Mutational analysis of a nanobody designed against Doc toxin

The target is the bacterial Death on curing protein, Doc toxin.

Target sequence: MKVVWFAYVMLDLKLVKDCIAQDNSKAVQQMVESIKKSVFLLSQQPSSGRLGRVPNTRELIAHKTPFILPYRVRDNQIEILRVLHTSRQRPKDIL

Starting nanobody (VHH), numbered sequentially along the chain: QVQLVETGGGLVQAGGSLRLSCAASGNISSIGGMGWFRQAPGKQRELVAAIFSGDLTFYADSVKGRFTISRDNTKGSVYLQMNSLKPEDTAVYYCAALDRSSSSRTIDYWGRGTQVTVSS

This is the structural model for those sequences.
């Protein structure tokens, strides 16, 4: 199923860069690629996300990242609405 | 304030190439990110590619490997090199920019758009 990234995602990606790795663009790029891999797998099983808080939306928990992606299936496409960090107060324990 | 003007659209046959340019004017030193969106008739406007400080880039999977975003920070310009064009790439292409300090829920600046038509 085709994936469409909404305009707000551009803002979310800038915030991801600004918050996570001010001087580590390689780490930010690798995080973005991990998000995109999770979205690719979602495109093969569009109903696999959990139900979202907004009606007619679901949420993808991006594997091995601290990000959740609200999305919806509309017009035979997956629409990625946001890229949201699960926590702002402390880093997730990777161990 | 920033104004964005796109150029370089047109009609091209499938397999062909186009280069889009977006010229920024006004307070261009305030720009923290630039990108390209597209909208086909009856479709939602979608993110195609974006570039941020530190050369962080994003590409939609449908264009990765065919399109290359680049920018000239001194001119406040962004470019989209589009190779191996397909009829599915037919759309109005919009330049977008984010203010460096933006925390808004929307894109700060949009261009008027330029039509790209890819014939089979």
């Amino acid at each position: 199923m085709k994936v469409v990234w909404f305009a707000y995602v551009m803002l979310d990606l800038k915030l991801v860069k600004d918050c996570i790795a001010q001087d580590n663009s390689k780490a930010v790029q690798q995080m973005v690629e991990s998000i995109k891999k999770s979205v690719f797998l979602l495109s093969q099983q569009p109903s696999s996300g959990r139900l979202g808080r907004v009606p007619n939306t679901r949420e993808l928990i991006a594997h091995k990242t601290p990000f959740i992606l609200p999305y919806r299936v509309r017009d035979n496409q997956i629409e990625i609405l946001r890229v949201l960090h699960t926590s702002r107060q402390r880093p997730k324990d990777i161990l | 304030q920033v104004q964005l003007v796109e150029t370089g659209g047109g009609l091209v046959q499938a397999g062909g190439s186009l280069r889009l340019s977006c010229a920024a004017s006004g307070n261009i030193s305030s720009i923290g990110g630039m990108g390209w969106f597209r909208q086909a008739p009856g479709k939602q406007r979608e993110l195609v590619a974006a570039i941020f400080s530190g050369d962080l880039t994003f590409y939609a999977d449908s264009v990765k490997g065919r399109f290359t975003i680049s920018r000239d920070n001194t001119k406040g310009s962004v470019y989209l090199q589009m190779n191996s064009l397909k009829p599915e790439d037919t759309a109005v292409y919009y330049c977008a920019a984010l203010d460096r300090s933006s925390s808004s829920r929307t894109i700060d600046y949009w261009g008027r758009g330029t039509q790209v038509t890819v014939s089979s």

All structures and outcomes below are computational predictions, with no binding measurements behind them.

The first variant carries F58M in CDR2 of the nanobody, where Phe58 lies against target Trp5, Leu13 and Lys36. It ranks far lower than the starting design. The complex can no longer be modelled reliably, so no contacts can be assigned to Met58. Methionine is hydrophobic but flexible, and probably cannot replace the flat, rigid surface of the ring.

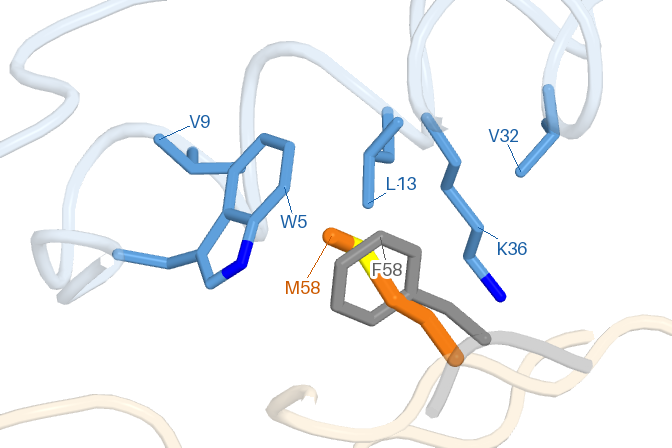
Close-up of F58M near target Trp5, Leu13 and Lys36, with the old side chain in gray, the new one in orange and target residues in blue. Throughout, dashed lines are the polar contacts of just the one model drawn; some don't hold up in repeat predictions, and the text doesn't count them.

F58Y adds a hydroxyl to the same ring, which touches target Trp5, Leu13 and Lys36. Predicted affinity decreases sharply, and again the binding mode is uncertain. The hydroxyl may lack room or a hydrogen-bonding partner. Together with the methionine result, this suggests that the site needs a close, nonpolar fit that aromaticity alone does not ensure.

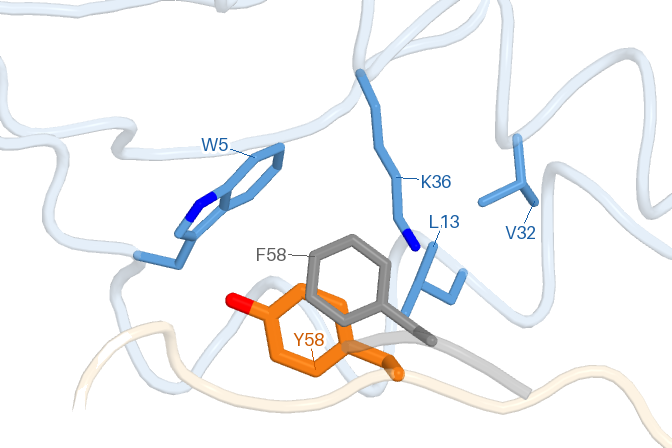
Close-up of F58Y with target Trp5, Leu13, Val32 and Lys36.

L56T shortens a CDR2 side chain that contacts target Lys17, Val28 and Gln29. The mutation is predicted to be neutral, and the starting design remains the current lead. Thr56 keeps Val28 and Gln29 but no longer reaches Lys17, while nanobody Glu46 loses touch with target Val4. The full length of leucine appears unnecessary here.

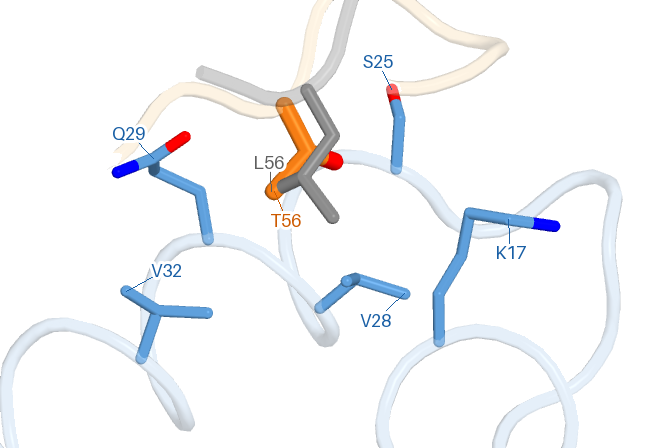
Close-up of L56T with target Lys17, Val28 and Gln29.

In CDR3, R100K replaces an arginine whose backbone forms a hydrogen bond with target Lys14. The ranking is essentially unchanged, and the mutation is not kept. Lys100 makes the same bond, although nanobody Glu46 again parts from target Val4. A main-chain interaction plausibly depends little on which basic side chain is attached.

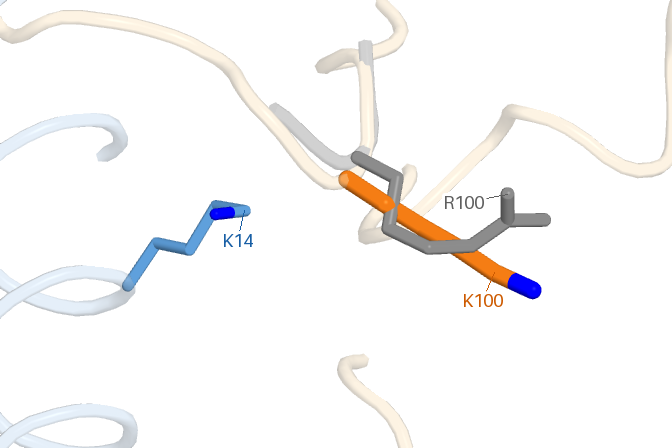
Close-up of R100K with target Lys14.

L56R introduces a long, charged residue where leucine meets target Lys17, Val28 and Gln29. This variant is markedly inferior by the score and yields no dependable model of the complex. Since the small, uncharged threonine is tolerated, the likely problem is the bulk of arginine or its positive charge near Lys17.

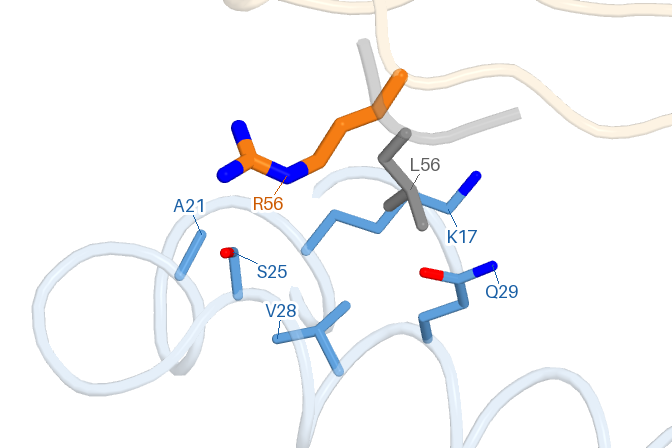
Close-up of L56R with target Lys17, Val28 and Gln29.

G33L adds a side chain in CDR1, at a glycine that only grazes target Met10. The modelled interface deteriorates substantially. Leu33 does contact Met10, and the backbone of nanobody Ser102 gains a hydrogen bond to target Lys14, but nanobody Phe52 loses both Met10 and Lys14. The leucine seems to crowd Phe52, trading valuable packing for a poorer substitute.

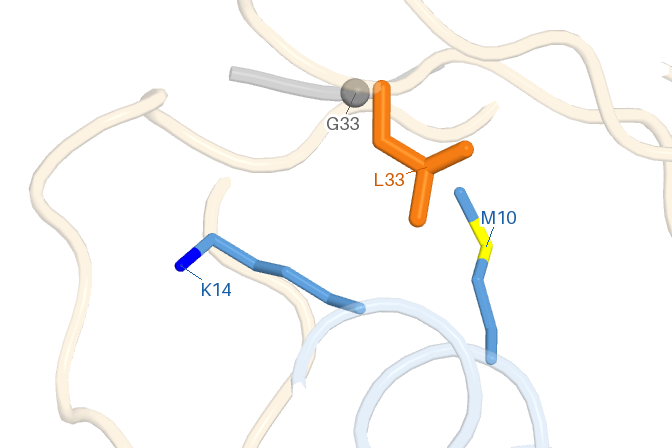
Close-up of G33L with target Met10 and Lys14.

D99T removes a negative charge from a CDR3 position in marginal contact with target Lys14. Predicted affinity stays about level, so the current lead stands. Thr99 is just as peripheral, and nanobody Arg105 loses its contact with target Tyr8. The aspartate is probably too far from Lys14 for its charge to matter much.

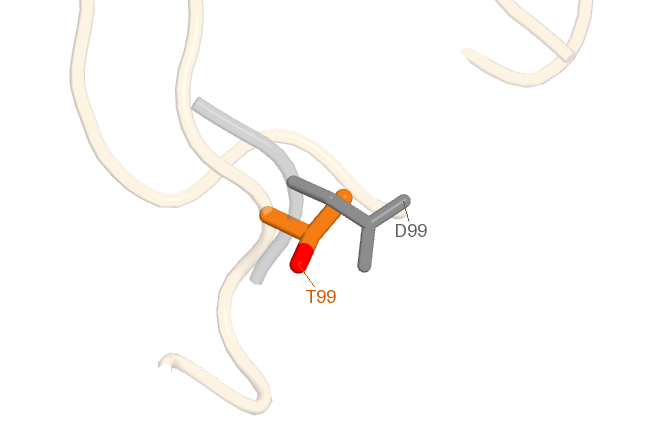
Close-up of D99T, with no target residue near enough to be drawn.

G32Q places glutamine at a CDR1 glycine that just brushes target Lys14. The variant ranks higher and becomes the current lead, so subsequent variants all carry Gln32. The new side chain rests against Lys14. In CDR3, the Ser104 backbone gains a hydrogen bond to target Arg82 and Ile107 reaches target Leu11, while Arg100 loses its bond to Lys14 and Arg105 leaves Tyr8. Glutamine may help by covering the lysine side chain without repelling its charge, though the CDR3 changes could also contribute.

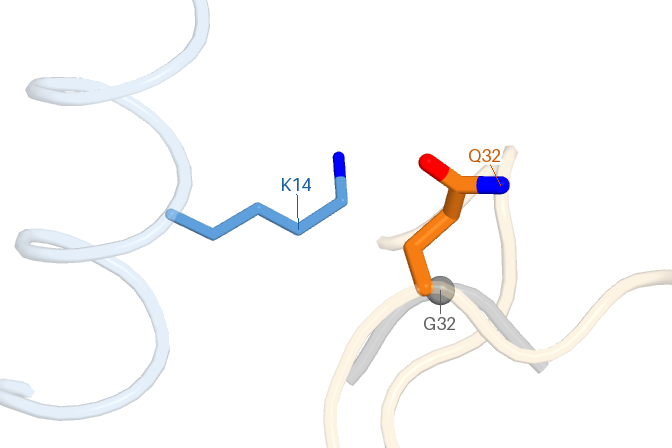
Close-up of G32Q with target Lys14.

F52V reduces a CDR2 side chain that spans Met10, Leu13, Lys14 and Lys17 on a target helix. The mutation is predicted to be deleterious relative to the current lead. Val52 retains only Lys14. Nanobody Ser53 still touches target Lys17 but loses its hydrogen bond, while nanobody Asp55 forms a salt bridge with that lysine and Leu47 reaches target Val9. These additions apparently do not make up for the helix surface left uncovered.

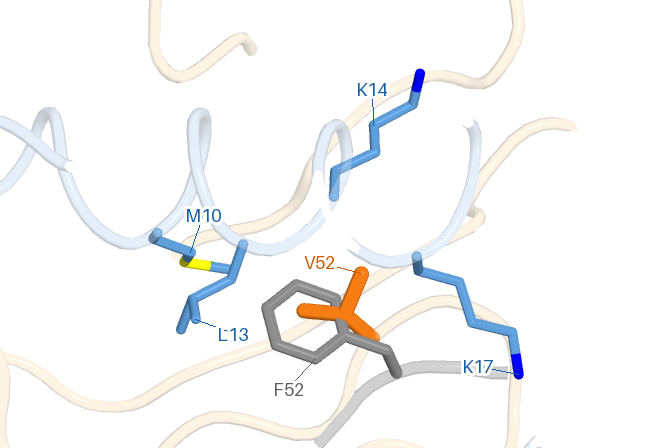
Close-up of F52V with target Met10, Leu13, Lys14 and Lys17.

D99L tests a hydrophobic residue in place of the CDR3 aspartate at the fringe of target Lys14. The variant is neither superior nor inferior by the score and is set aside. Leu99 scarcely reaches Lys14. Acidic, polar and nonpolar residues thus fare alike, as expected for a side chain largely outside the interface.

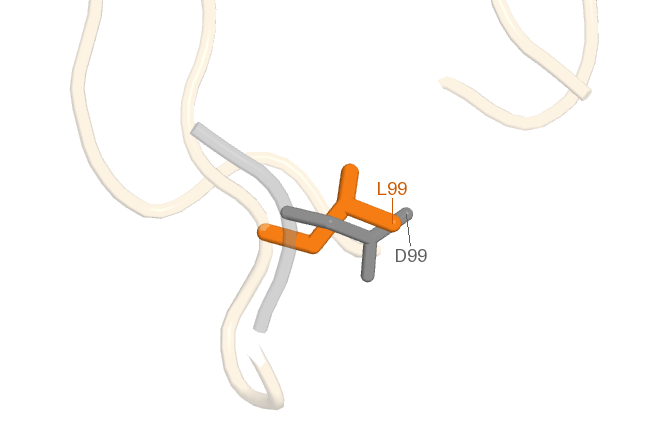
Close-up of D99L, with no target residue within drawing range.

F52R substitutes arginine for the ring that covers target Met10, Leu13, Lys14 and Lys17. Predicted affinity decreases steeply, and the nanobody cannot be placed on the target with confidence. Arginine probably suits neither part of this site, offering a poor match for the hydrophobic residues and a like charge to the lysines.

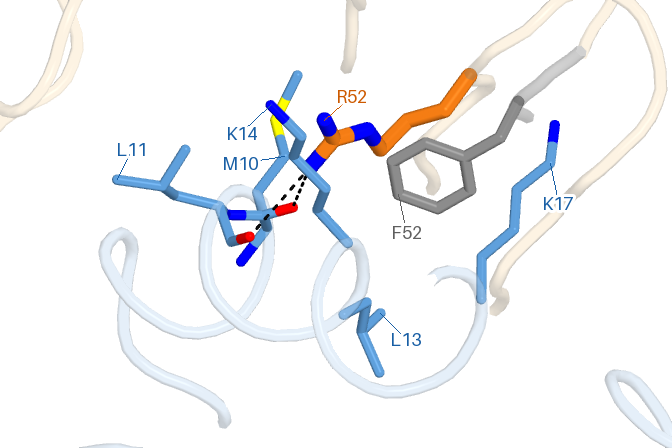
Close-up of F52R with target Met10, Leu13, Lys14 and Lys17.

R105F changes a CDR3 arginine that, in the current lead, forms a salt bridge with target Asp93. The variant ranks much lower. Phe105 only skims target Tyr8 and Leu11, and nanobody Ile107 shifts from target Met10 to Ala7. The ring gains little packing in exchange for the charge pair, and the disturbance of Ile107 may add to the cost.

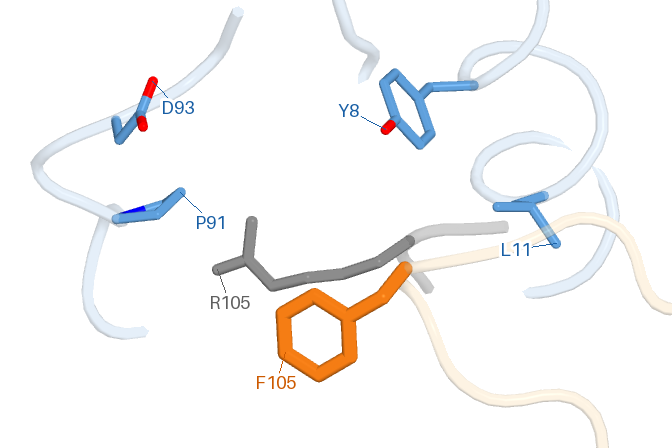
Close-up of R105F with target Tyr8, Leu11 and Asp93.

S53Y enlarges a CDR2 serine that forms a hydrogen bond with target Lys17. The modelled interface is about as good as before, and the serine stays. Tyr53 gives up the bond and makes only glancing contact with Lys17 and Gln22. This suggests that the bond contributes little and that there is spare room at this position.

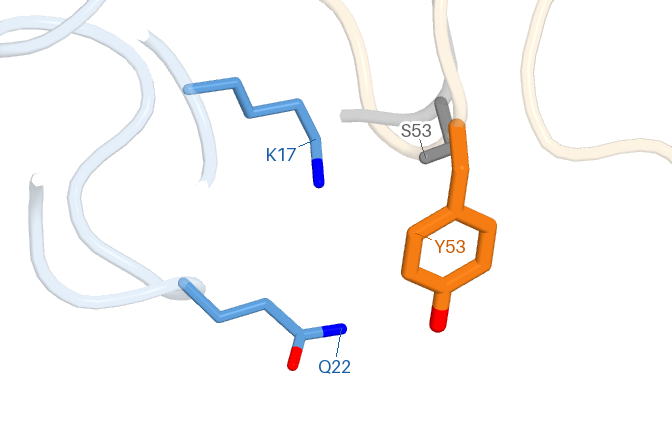
Close-up of S53Y with target Lys17 and Gln22.

S104Y alters the CDR3 residue whose backbone bonds to target Arg82. The mutation is predicted to be neutral and is not carried forward. Tyr104 lies against target Lys14 and Leu15 and forms a hydrogen bond with Asp18, but the Arg82 bond is gone and nanobody Gln32 no longer contacts Lys14. The gains and losses may cancel, with tyrosine and glutamine competing for the same lysine.

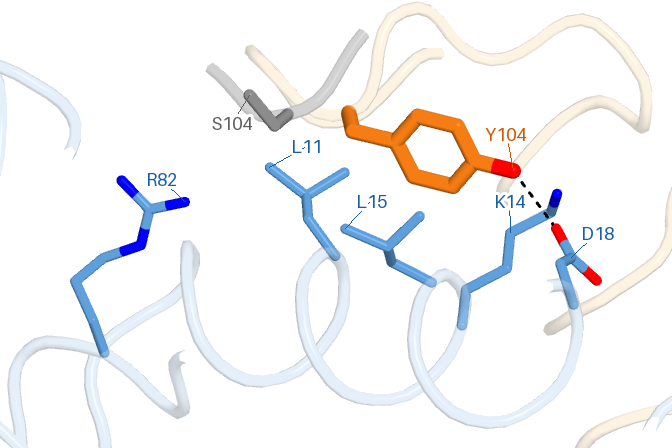
Close-up of S104Y with target Lys14, Leu15, Asp18 and Arg82.

F52L puts an aliphatic side chain where phenylalanine touches target Met10, Leu13, Lys14 and Lys17. It is predicted to be strongly deleterious. Leu52 contacts Leu13 alone. All replacements tested here fall short, which points to a need for the broad face of the ring rather than hydrophobicity as such. The contacts do not clearly explain why leucine fares worse than the smaller valine.

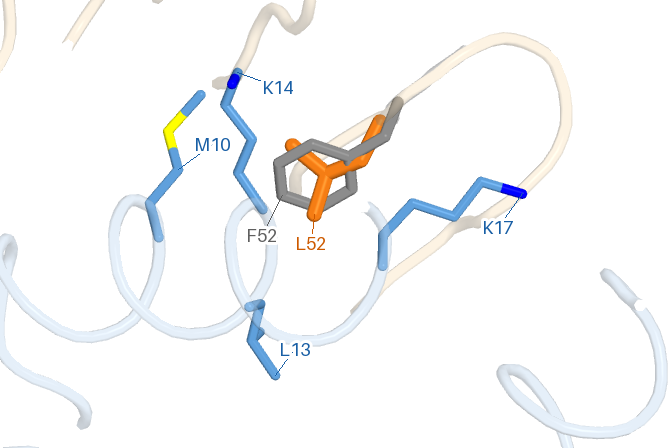
Close-up of F52L with target Met10, Leu13, Lys14 and Lys17.

L98G removes a CDR3 side chain that nestles against target Met10, Leu11 and Lys14. The result is far inferior by the score. Gly98 has only faint contact with Met10 and Leu11. The backbone hydrogen bonds from nanobody Thr57 to target Gln29 and from Ser104 to Arg82 also disappear, although Arg105 returns to target Tyr8. The deletion likely leaves a cavity over the helix and loosens the surrounding interface.

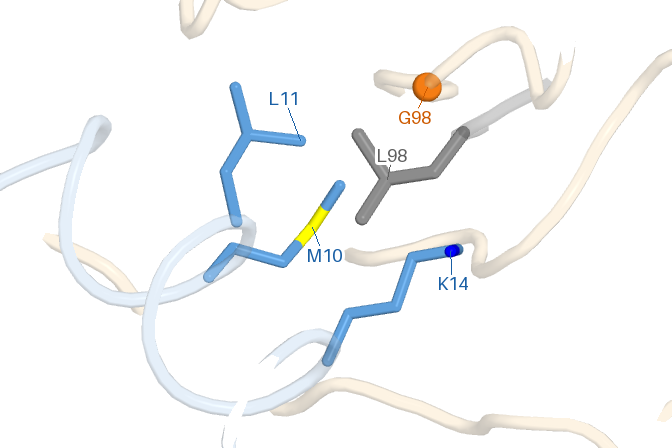
Close-up of L98G with target Met10, Leu11 and Lys14.

T106G removes the side chain of a CDR3 threonine in slight contact with target Leu11. Predicted affinity increases, and the variant becomes the current lead. Gly106 only brushes target Tyr8 and Leu11, while nanobody Ser104 loses its bond to Arg82 and Ile107 loses Leu11. These contacts do not account for the improvement. Glycine may let the loop adopt a less strained conformation, but that is conjecture.

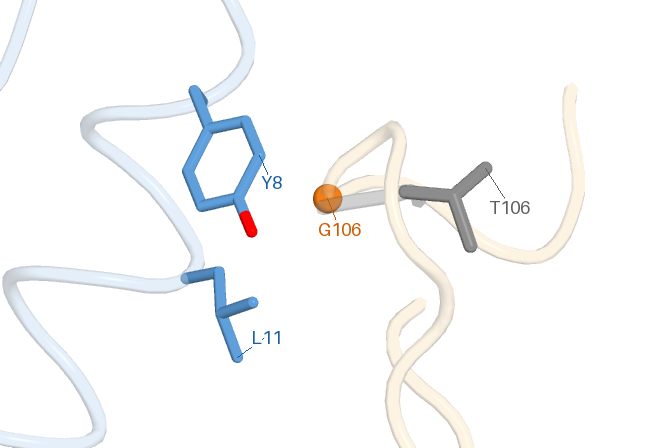
Close-up of T106G with target Tyr8 and Leu11.

The best design overall combines G32Q and T106G. It ranks far higher than the starting nanobody, and its interface is modelled with confidence.

Final sequence: QVQLVETGGGLVQAGGSLRLSCAASGNISSIQGMGWFRQAPGKQRELVAAIFSGDLTFYADSVKGRFTISRDNTKGSVYLQMNSLKPEDTAVYYCAALDRSSSSRGIDYWGRGTQVTVSS

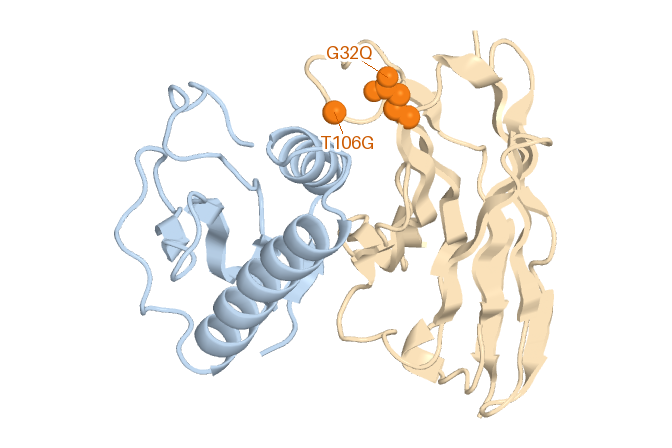
The final complex, with the target in pale blue, the nanobody in pale orange and the side chains that differ from the start as orange spheres.

For this target, the predictions favor close, mostly nonpolar coverage of the helix bearing Met10, Leu11, Leu13 and Lys14, together with the nearby Trp5. On the nanobody, this calls for phenylalanine at positions 52 and 58 and a hydrophobic side chain such as leucine at 98. Glutamine at 32, lying along target Lys14, and glycine at 106 are preferred to the starting residues. Position 33 is best left as glycine, and arginine is favored over phenylalanine at 105.

The framework also contributes in the model, although it was not mutated. Nanobody Phe37 and Trp110 contact target Ala7, and Leu47 meets Trp5 and Met10, forming a backbone hydrogen bond with the tryptophan. Nanobody Glu46, Asp61 and Lys64 form salt bridges with target Lys2, Lys36 and Glu33, respectively.

Nanobody positions 53, 99, 100 and 104 accept the substitutions tested with no predicted gain, as does position 56 with threonine. The predictions argue against arginine at 52 or 56, near the target's lysines, against even conservative replacement of Phe52 or Phe58, against removing the side chain at 98, and against added bulk that displaces Phe52 from the helix.